# Reading a nanobody interface, substitution by substitution

The starting design was a nanobody (VHH) modelled against a DUF3298 domain-containing protein. None of the binders described here was made or assayed, so all structures and binding effects are predictions.

Target sequence: MSEKVYDVDLPSPKFGMFDPVFYDGMRTEIANNNFYYAYDESGVMCPWYYIPIFMDGFISIQLVPETDLKGVSND

Starting nanobody: DVQLVESGGGLVQAGGSLRLSCAASGFTFSNYVMYWGRQAPGKGREWVSGITFSGFSSAYASSVKGRFTISRDNAKNTLYLQMNNLKPEDTALYYCARIDITGRTPAYWGQGTQVTVSS

Folding the sequences together gives this model.
Amino acid sequence: MSEKVYDVDLPSPKFGMFDPVFYDGMRTEIANNNFYYAYDESGVMCPWYYIPIFMDGFISIQLVPETDLKGVSND
Amino acid sequence: DVQLVESGGGLVQAGGSLRLSCAASGFTFSNYVMYWGRQAPGKGREWVSGITFSGFSSAYASSVKGRFTISRDNAKNTLYLQMNNLKPEDTALYYCARIDITGRTPAYWGQGTQVTVSS
Repeated sequence: MSEKVYDVDLPSPKFGMFDPVFYDGMRTEIANNNFYYAYDESGVMCPWYYIPIFMDGFISIQLVPETDLKGVSND
Repeated sequence: DVQLVESGGGLVQAGGSLRLSCAASGFTFSNYVMYWGRQAPGKGREWVSGITFSGFSSAYASSVKGRFTISRDNAKNTLYLQMNNLKPEDTALYYCARIDITGRTPAYWGQGTQVTVSS
């Protein structure tokens, strides 16, 4: 198995499947998908996750960086 | 094969209640966002309510908010819609749908169950 070619250390993901999260104030959950690493808008290497987003008239599954997500610590 | 089978529809007087069920098979139910839609005669399909994987988050069309409640039981592979304070304008064919986990393609739909609300 060949080694992957990365210029940076890969941070550990903060979230797992079905973890409750907030995205832009909206309650949602992490999908049961593989995540992958990419730079966010600020140039930070981080995990990106699929999340369901409720929109007017439909539901979209979107890929978003971890840096845009907040965890839910308690109610 | 993926199957979604809706039940619980019928004729009910305005102000009444119905509980719809959607039995799912052929896929891992808990891995999918699920929703209810409806189609009234002479109108296009309308999104009604959706619910996330464990049910942590749900959303409703404004026309049903406060009256309808979506829920799921992942152990029974079943999606529910509790419809209260029904109105004649709620008359429609109601169907459940599965959102593809990639989020880009049309949902998989059941055949539907008819709800008819009389005055």

Residues are numbered sequentially along each chain, not by an antibody scheme.

The nanobody's second binding loop, CDR2, lay along a target strand, hydrogen-bonding to target R27 and E29, while binder F53 and F56 covered the nearby surface. In CDR1, V33 and Y35 met target I59, as did I99 of CDR3. Framework residue W47 rested against target G57. Each trial modified the current lead, meaning the best design up to that point.

## 1. V33I+I101P

Binder V33 touched target P52 and I59, while I101, in CDR3, touched target A31 and N33. V33I+I101P was worth a look because it improved predicted binding, and it became the current lead.

I33 kept the same partners, and P101 met target A31 and I61. Elsewhere, binder F56 gained target F22, while Y35 lost target I59 and F53 lost target P52. Fuller packing or a stiffer CDR3 may have helped, but neither substitution was tried alone.

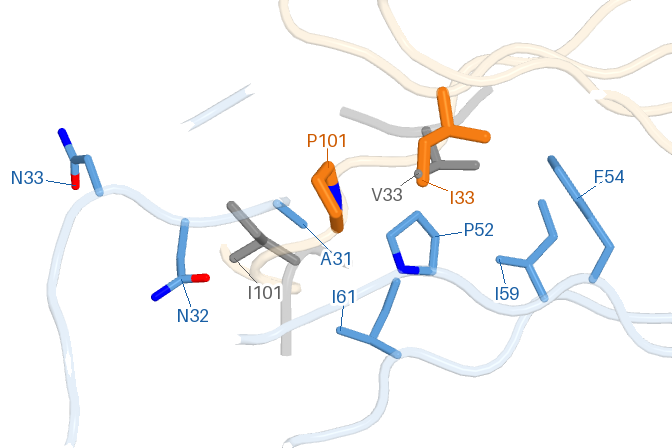
V33I+I101P near target A31, N33, P52, I59 and I61, with old side chains gray, new ones orange and target residues blue. Throughout, dashed lines are the polar contacts of just the one model drawn; the text goes by what most predictions agree on, which may be fewer bonds.

## 2. N31L

In the current lead, N31 of CDR1 lay against target F18. The modelled interaction between the target and the N31L variant suffered, so asparagine stayed. Leucine also touched target F18, and binder F56 gained a backbone hydrogen bond to target E29, so the contacts did not explain the decline.

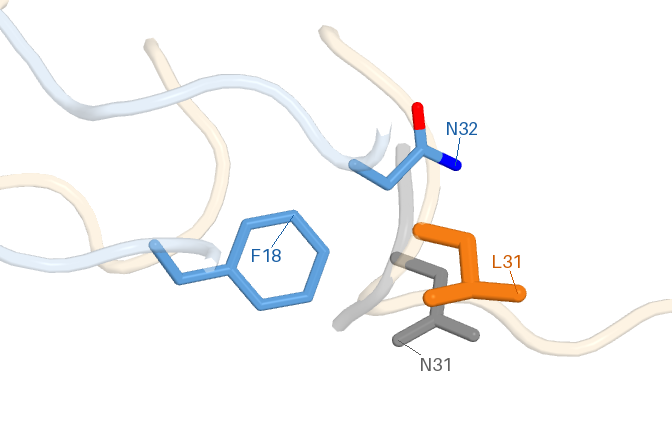
N31L with target F18 and N32.

## 3. F56R

Binder F56, in CDR2, nestled among target P20, F22, R27, T28, E29 and V72, with a backbone hydrogen bond to R27. When F56R was tried, predicted binding dropped sharply, and phenylalanine stayed.

The variant could not be placed reliably on the target. Arginine probably suited the site poorly, bringing positive charge to a partly hydrophobic patch beside target R27.

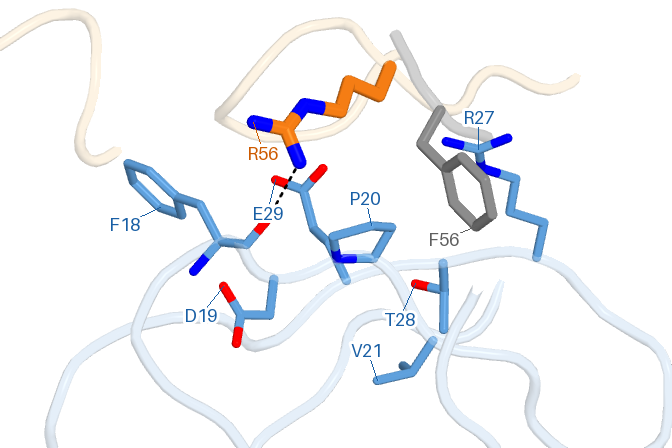
F56R with target P20, V21, R27, T28 and E29.

## 4. S54V

Binder S54, in CDR2, hydrogen-bonded to target E29 through both backbone and side chain. Given S54V, computed binding rose, and the variant became the current lead.

Valine kept the backbone bond and replaced the hydroxyl's bond with packing against target E29. Binder G55 and F56 gained backbone bonds to that same residue, although F56 lost touch with target T28. Valine favors extended backbones, so it may have helped the loop align with the target strand.

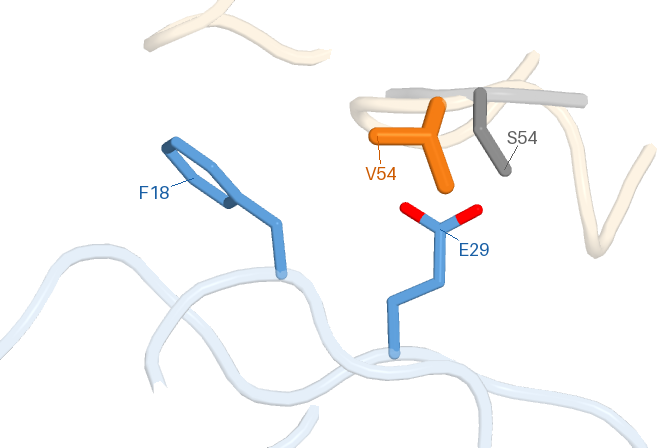
S54V with target F18 and E29.

## 5. R104K

Binder R104, in CDR3, only grazed target N32. R104K was worth noting because it left predicted binding about the same, and it was not kept. Lysine just brushed target N34, suggesting that this exchange of positive residues was too peripheral to matter.

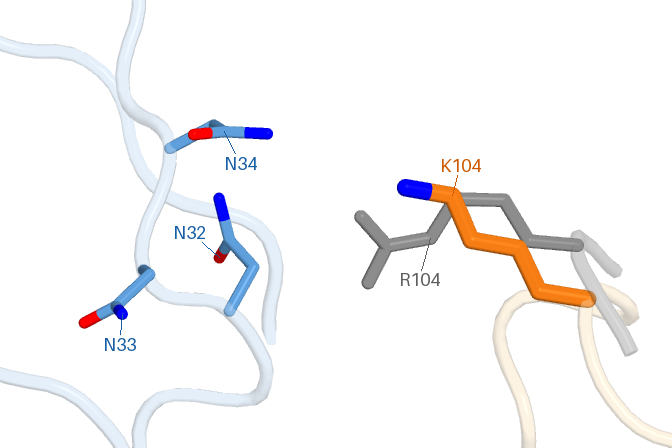
R104K with target N32, N33 and N34.

## 6. F53W

Binder F53, in CDR2, contacted target F18, E29 and A31, with a backbone hydrogen bond to E29. The predicted interaction with the target benefited from F53W, which was carried forward.

Tryptophan kept those contacts and reached target P52, while binder N31 eased away from target F18. The larger ring plausibly covered more of this mostly nonpolar surface.

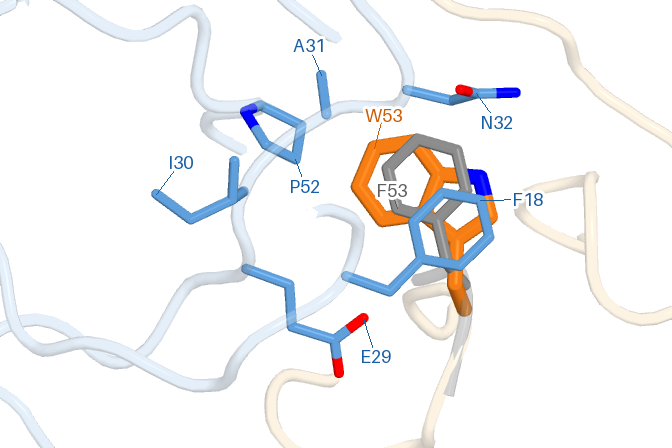
F53W with target F18, E29, A31 and P52.

## 7. T52M

Binder T52, in CDR2, hydrogen-bonded to target E29 and packed against it and target F54. With T52M, binding rose in the model, giving a new current lead.

Methionine gave up the hydrogen bond but spanned target T28, E29, P52 and F54, and binder S57 gained a backbone bond to target E29. As in trial 4, packing and backbone pairing appeared to outweigh a hydroxyl's bond, perhaps because water competes well for such bonds.

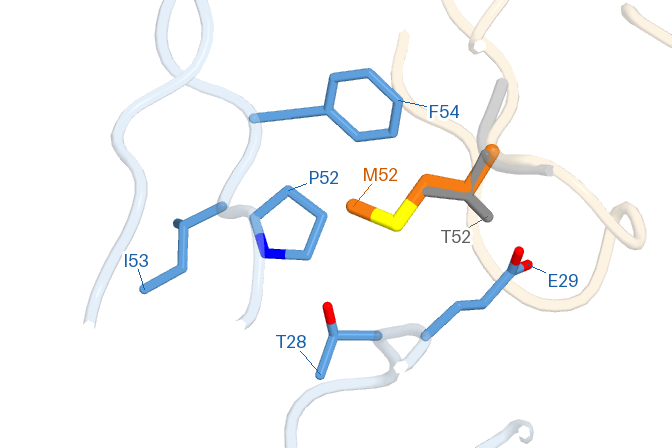
T52M with target T28, E29, P52 and F54.

## 8. N31L

By now, binder N31 made only glancing contact with target F18. Given N31L in this setting, predicted binding stayed level, and the current lead was unchanged. Leucine settled against target F18 without evident benefit. The contrast with trial 2 suggested that a substitution's effect can depend on its neighbors.

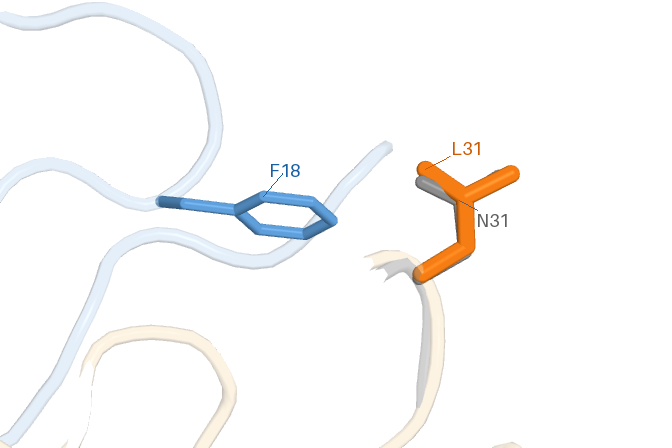
N31L with target F18.

## 9. G55R+P101E

Binder G55, in CDR2, made a backbone hydrogen bond to target E29, and P101 now rested on target I59 and I61. G55R+P101E merited a look because it severely impaired predicted binding, and the pair was discarded.

No dependable bound arrangement emerged. Arginine might have distorted CDR2, or glutamate might have been unfavorable beside the isoleucines, but this trial could not separate the two.

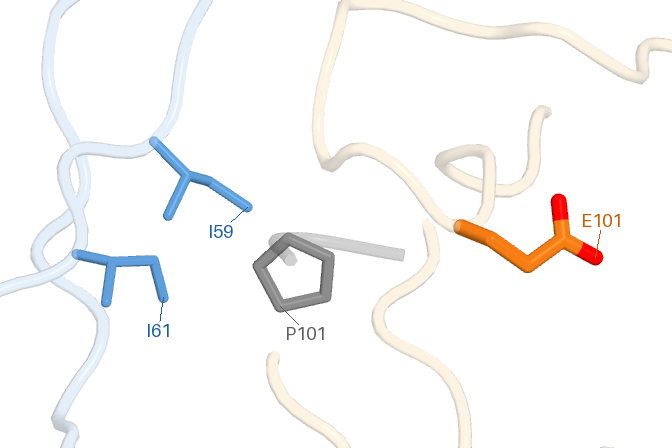
P101E with target I59 and I61, the variant overlaid on the earlier design's pose.

## 10. F56E

Binder F56 contacted target P20, F22, R27, E29 and V72, with backbone hydrogen bonds to R27 and E29. The computed interaction suffered greatly with F56E, which was not kept.

Glutamate formed a salt bridge with target R27, but retained only the packing on P20 and the backbone bond to E29. A complementary charge apparently could not replace the ring's broad coverage.

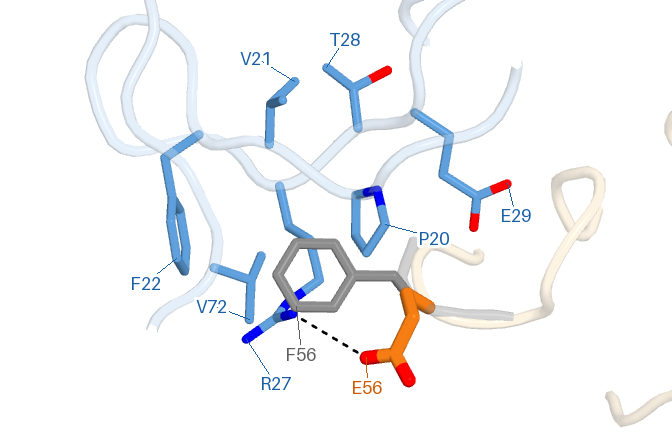
F56E with target P20, F22, R27, E29 and V72.

## 11. F56R

Binder F56 still occupied that patch, within a CDR2 that had changed since trial 3. When F56R was tried here, modelled binding fell steeply, and the current lead stood. Again the variant's placement was uncertain, suggesting that better neighbors could not compensate for this substitution.

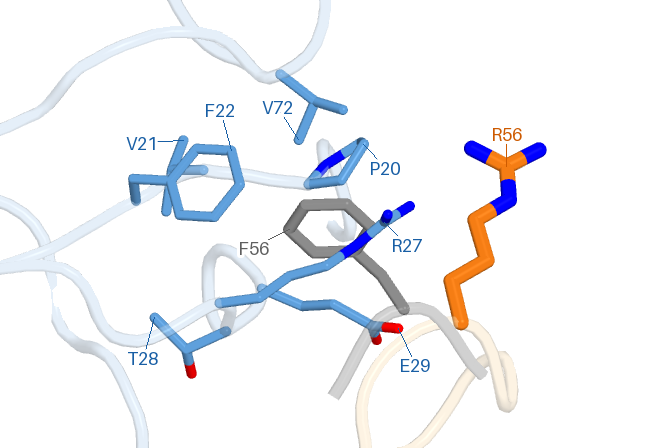
F56R with target P20, F22, R27, E29 and V72.

## 12. M52T+S57V

Binder M52 touched target T28, E29, P52 and F54. S57, also in CDR2, lay against target R27 and T28, hydrogen-bonding to the backbone of R27 and, through its own backbone, to E29. Given M52T+S57V, predicted binding dropped heavily, and neither was kept.

Threonine regained its bond to target E29 but lost target T28 and P52. Valine touched target R27, T28 and F54 without serine's hydrogen bonds, and binder I33 lost contact with target F54. Reversing trial 7 probably contributed, and the missing serine bonds may have added to the cost.

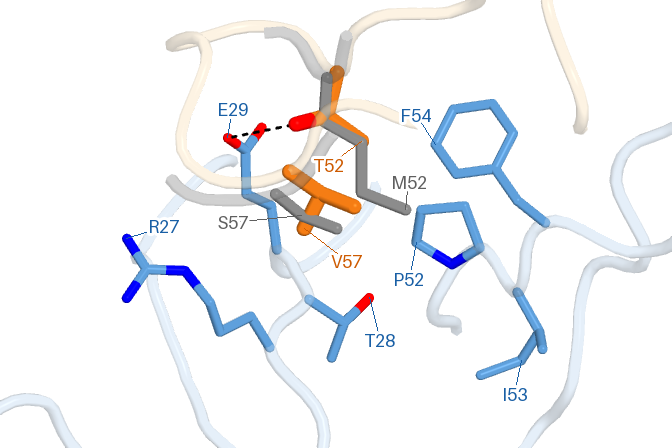
M52T+S57V with target R27, T28, E29, P52 and F54.

## 13. W53F+P101S

Binder W53 covered target F18, E29, A31 and P52, while P101 met target I59 and I61. W53F+P101S deserved attention because it impaired predicted binding, and it was set aside.

Phenylalanine kept its backbone bond but lost packing on target E29 and P52, and serine found no lasting partner. Binder N31 regained target F18. Reduced packing at either substituted position could explain the decline.

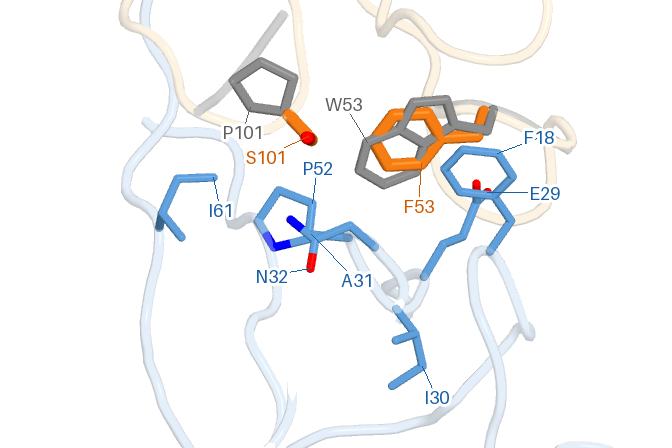
W53F+P101S with target F18, E29, A31, P52 and I61.

## 14. F56G

Binder F56 lay across target P20, F22, R27, E29 and V72. The predicted interaction suffered badly with F56G, so phenylalanine remained.

Glycine kept only the backbone bond to target R27, and binder S57 lost its bond to target E29. Since glycine added no charge, loss of the ring was the likeliest common cause across the substitutions here.

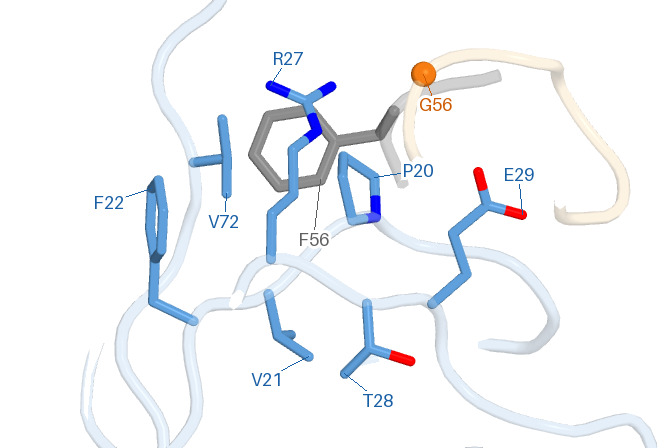
F56G with target P20, F22, R27, E29 and V72.

## 15. S30M

Binder S30, in CDR1, scarcely reached target F18. When S30M was tried, binding held steady in the model, and serine stayed. Methionine did pack against target F18, but that contact may have been too exposed to add much.

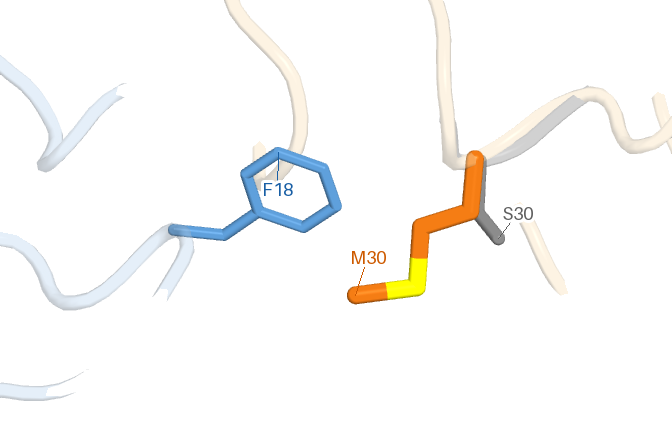
S30M with target F18.

## 16. S58I

Binder S58, in CDR2, only skimmed target F54. Given S58I, computed binding stayed level, and the substitution was not adopted. Isoleucine made similarly faint contact, while binder F56 lost its backbone bond to target R27. The side chain probably lay outside the main interface.

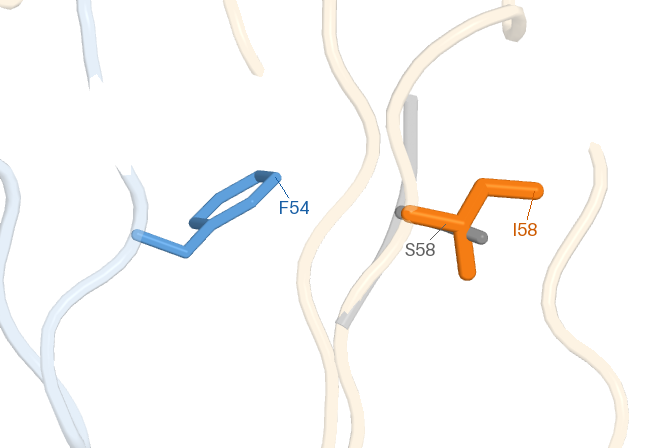
S58I with target F54.

## 17. G55A

Binder G55 met target E29 through a backbone hydrogen bond. G55A was worth examining because it greatly impaired predicted binding, and glycine stayed.

The variant had no trustworthy bound structure. Glycine may permit a turn or close approach that even a methyl group disrupts, which would also fit trial 9.

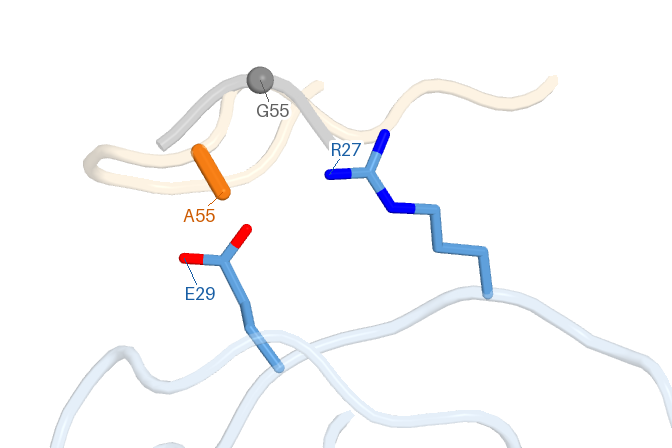
G55A with target R27 and E29.

## The final design and what the predictions favor

The best design was the one from trial 7, carrying V33I+T52M+F53W+S54V+I101P. It was predicted to bind far better than the start, with a confidently modelled interface.

Final nanobody: DVQLVESGGGLVQAGGSLRLSCAASGFTFSNYIMYWGRQAPGKGREWVSGIMWVGFSSAYASSVKGRFTISRDNAKNTLYLQMNNLKPEDTALYYCARIDPTGRTPAYWGQGTQVTVSS

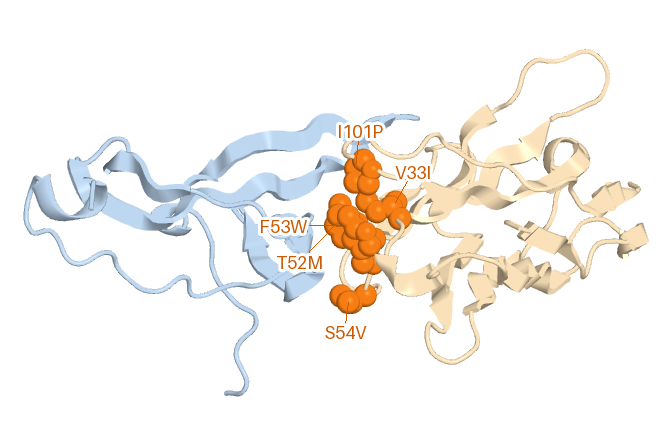
The whole final complex, with the target pale blue, the binder pale orange and side chains changed from the start as orange spheres.

The predictions favor a CDR2 whose backbone, from positions 53 to 57, pairs with the target strand at R27 and E29. Around that pairing, they favor hydrophobic side chains on the binder: methionine at 52, tryptophan at 53, valine at 54 and, especially, the phenylalanine ring at 56. Glycine is preferred at 55, and probably a hydrogen-bonding serine at 57. Binder I33 and P101 supply nonpolar packing around target I59, although their separate contributions remain unknown.

The predictions argue against replacing the ring at 56 with a charged residue or glycine, and against adding a side chain at 55. Polar residues at 101 are also suspect, but were tried only in pairs. Extra hydrophobic bulk at binder positions 30, 31 and 58 brought no predicted gain, nor did lysine at 104.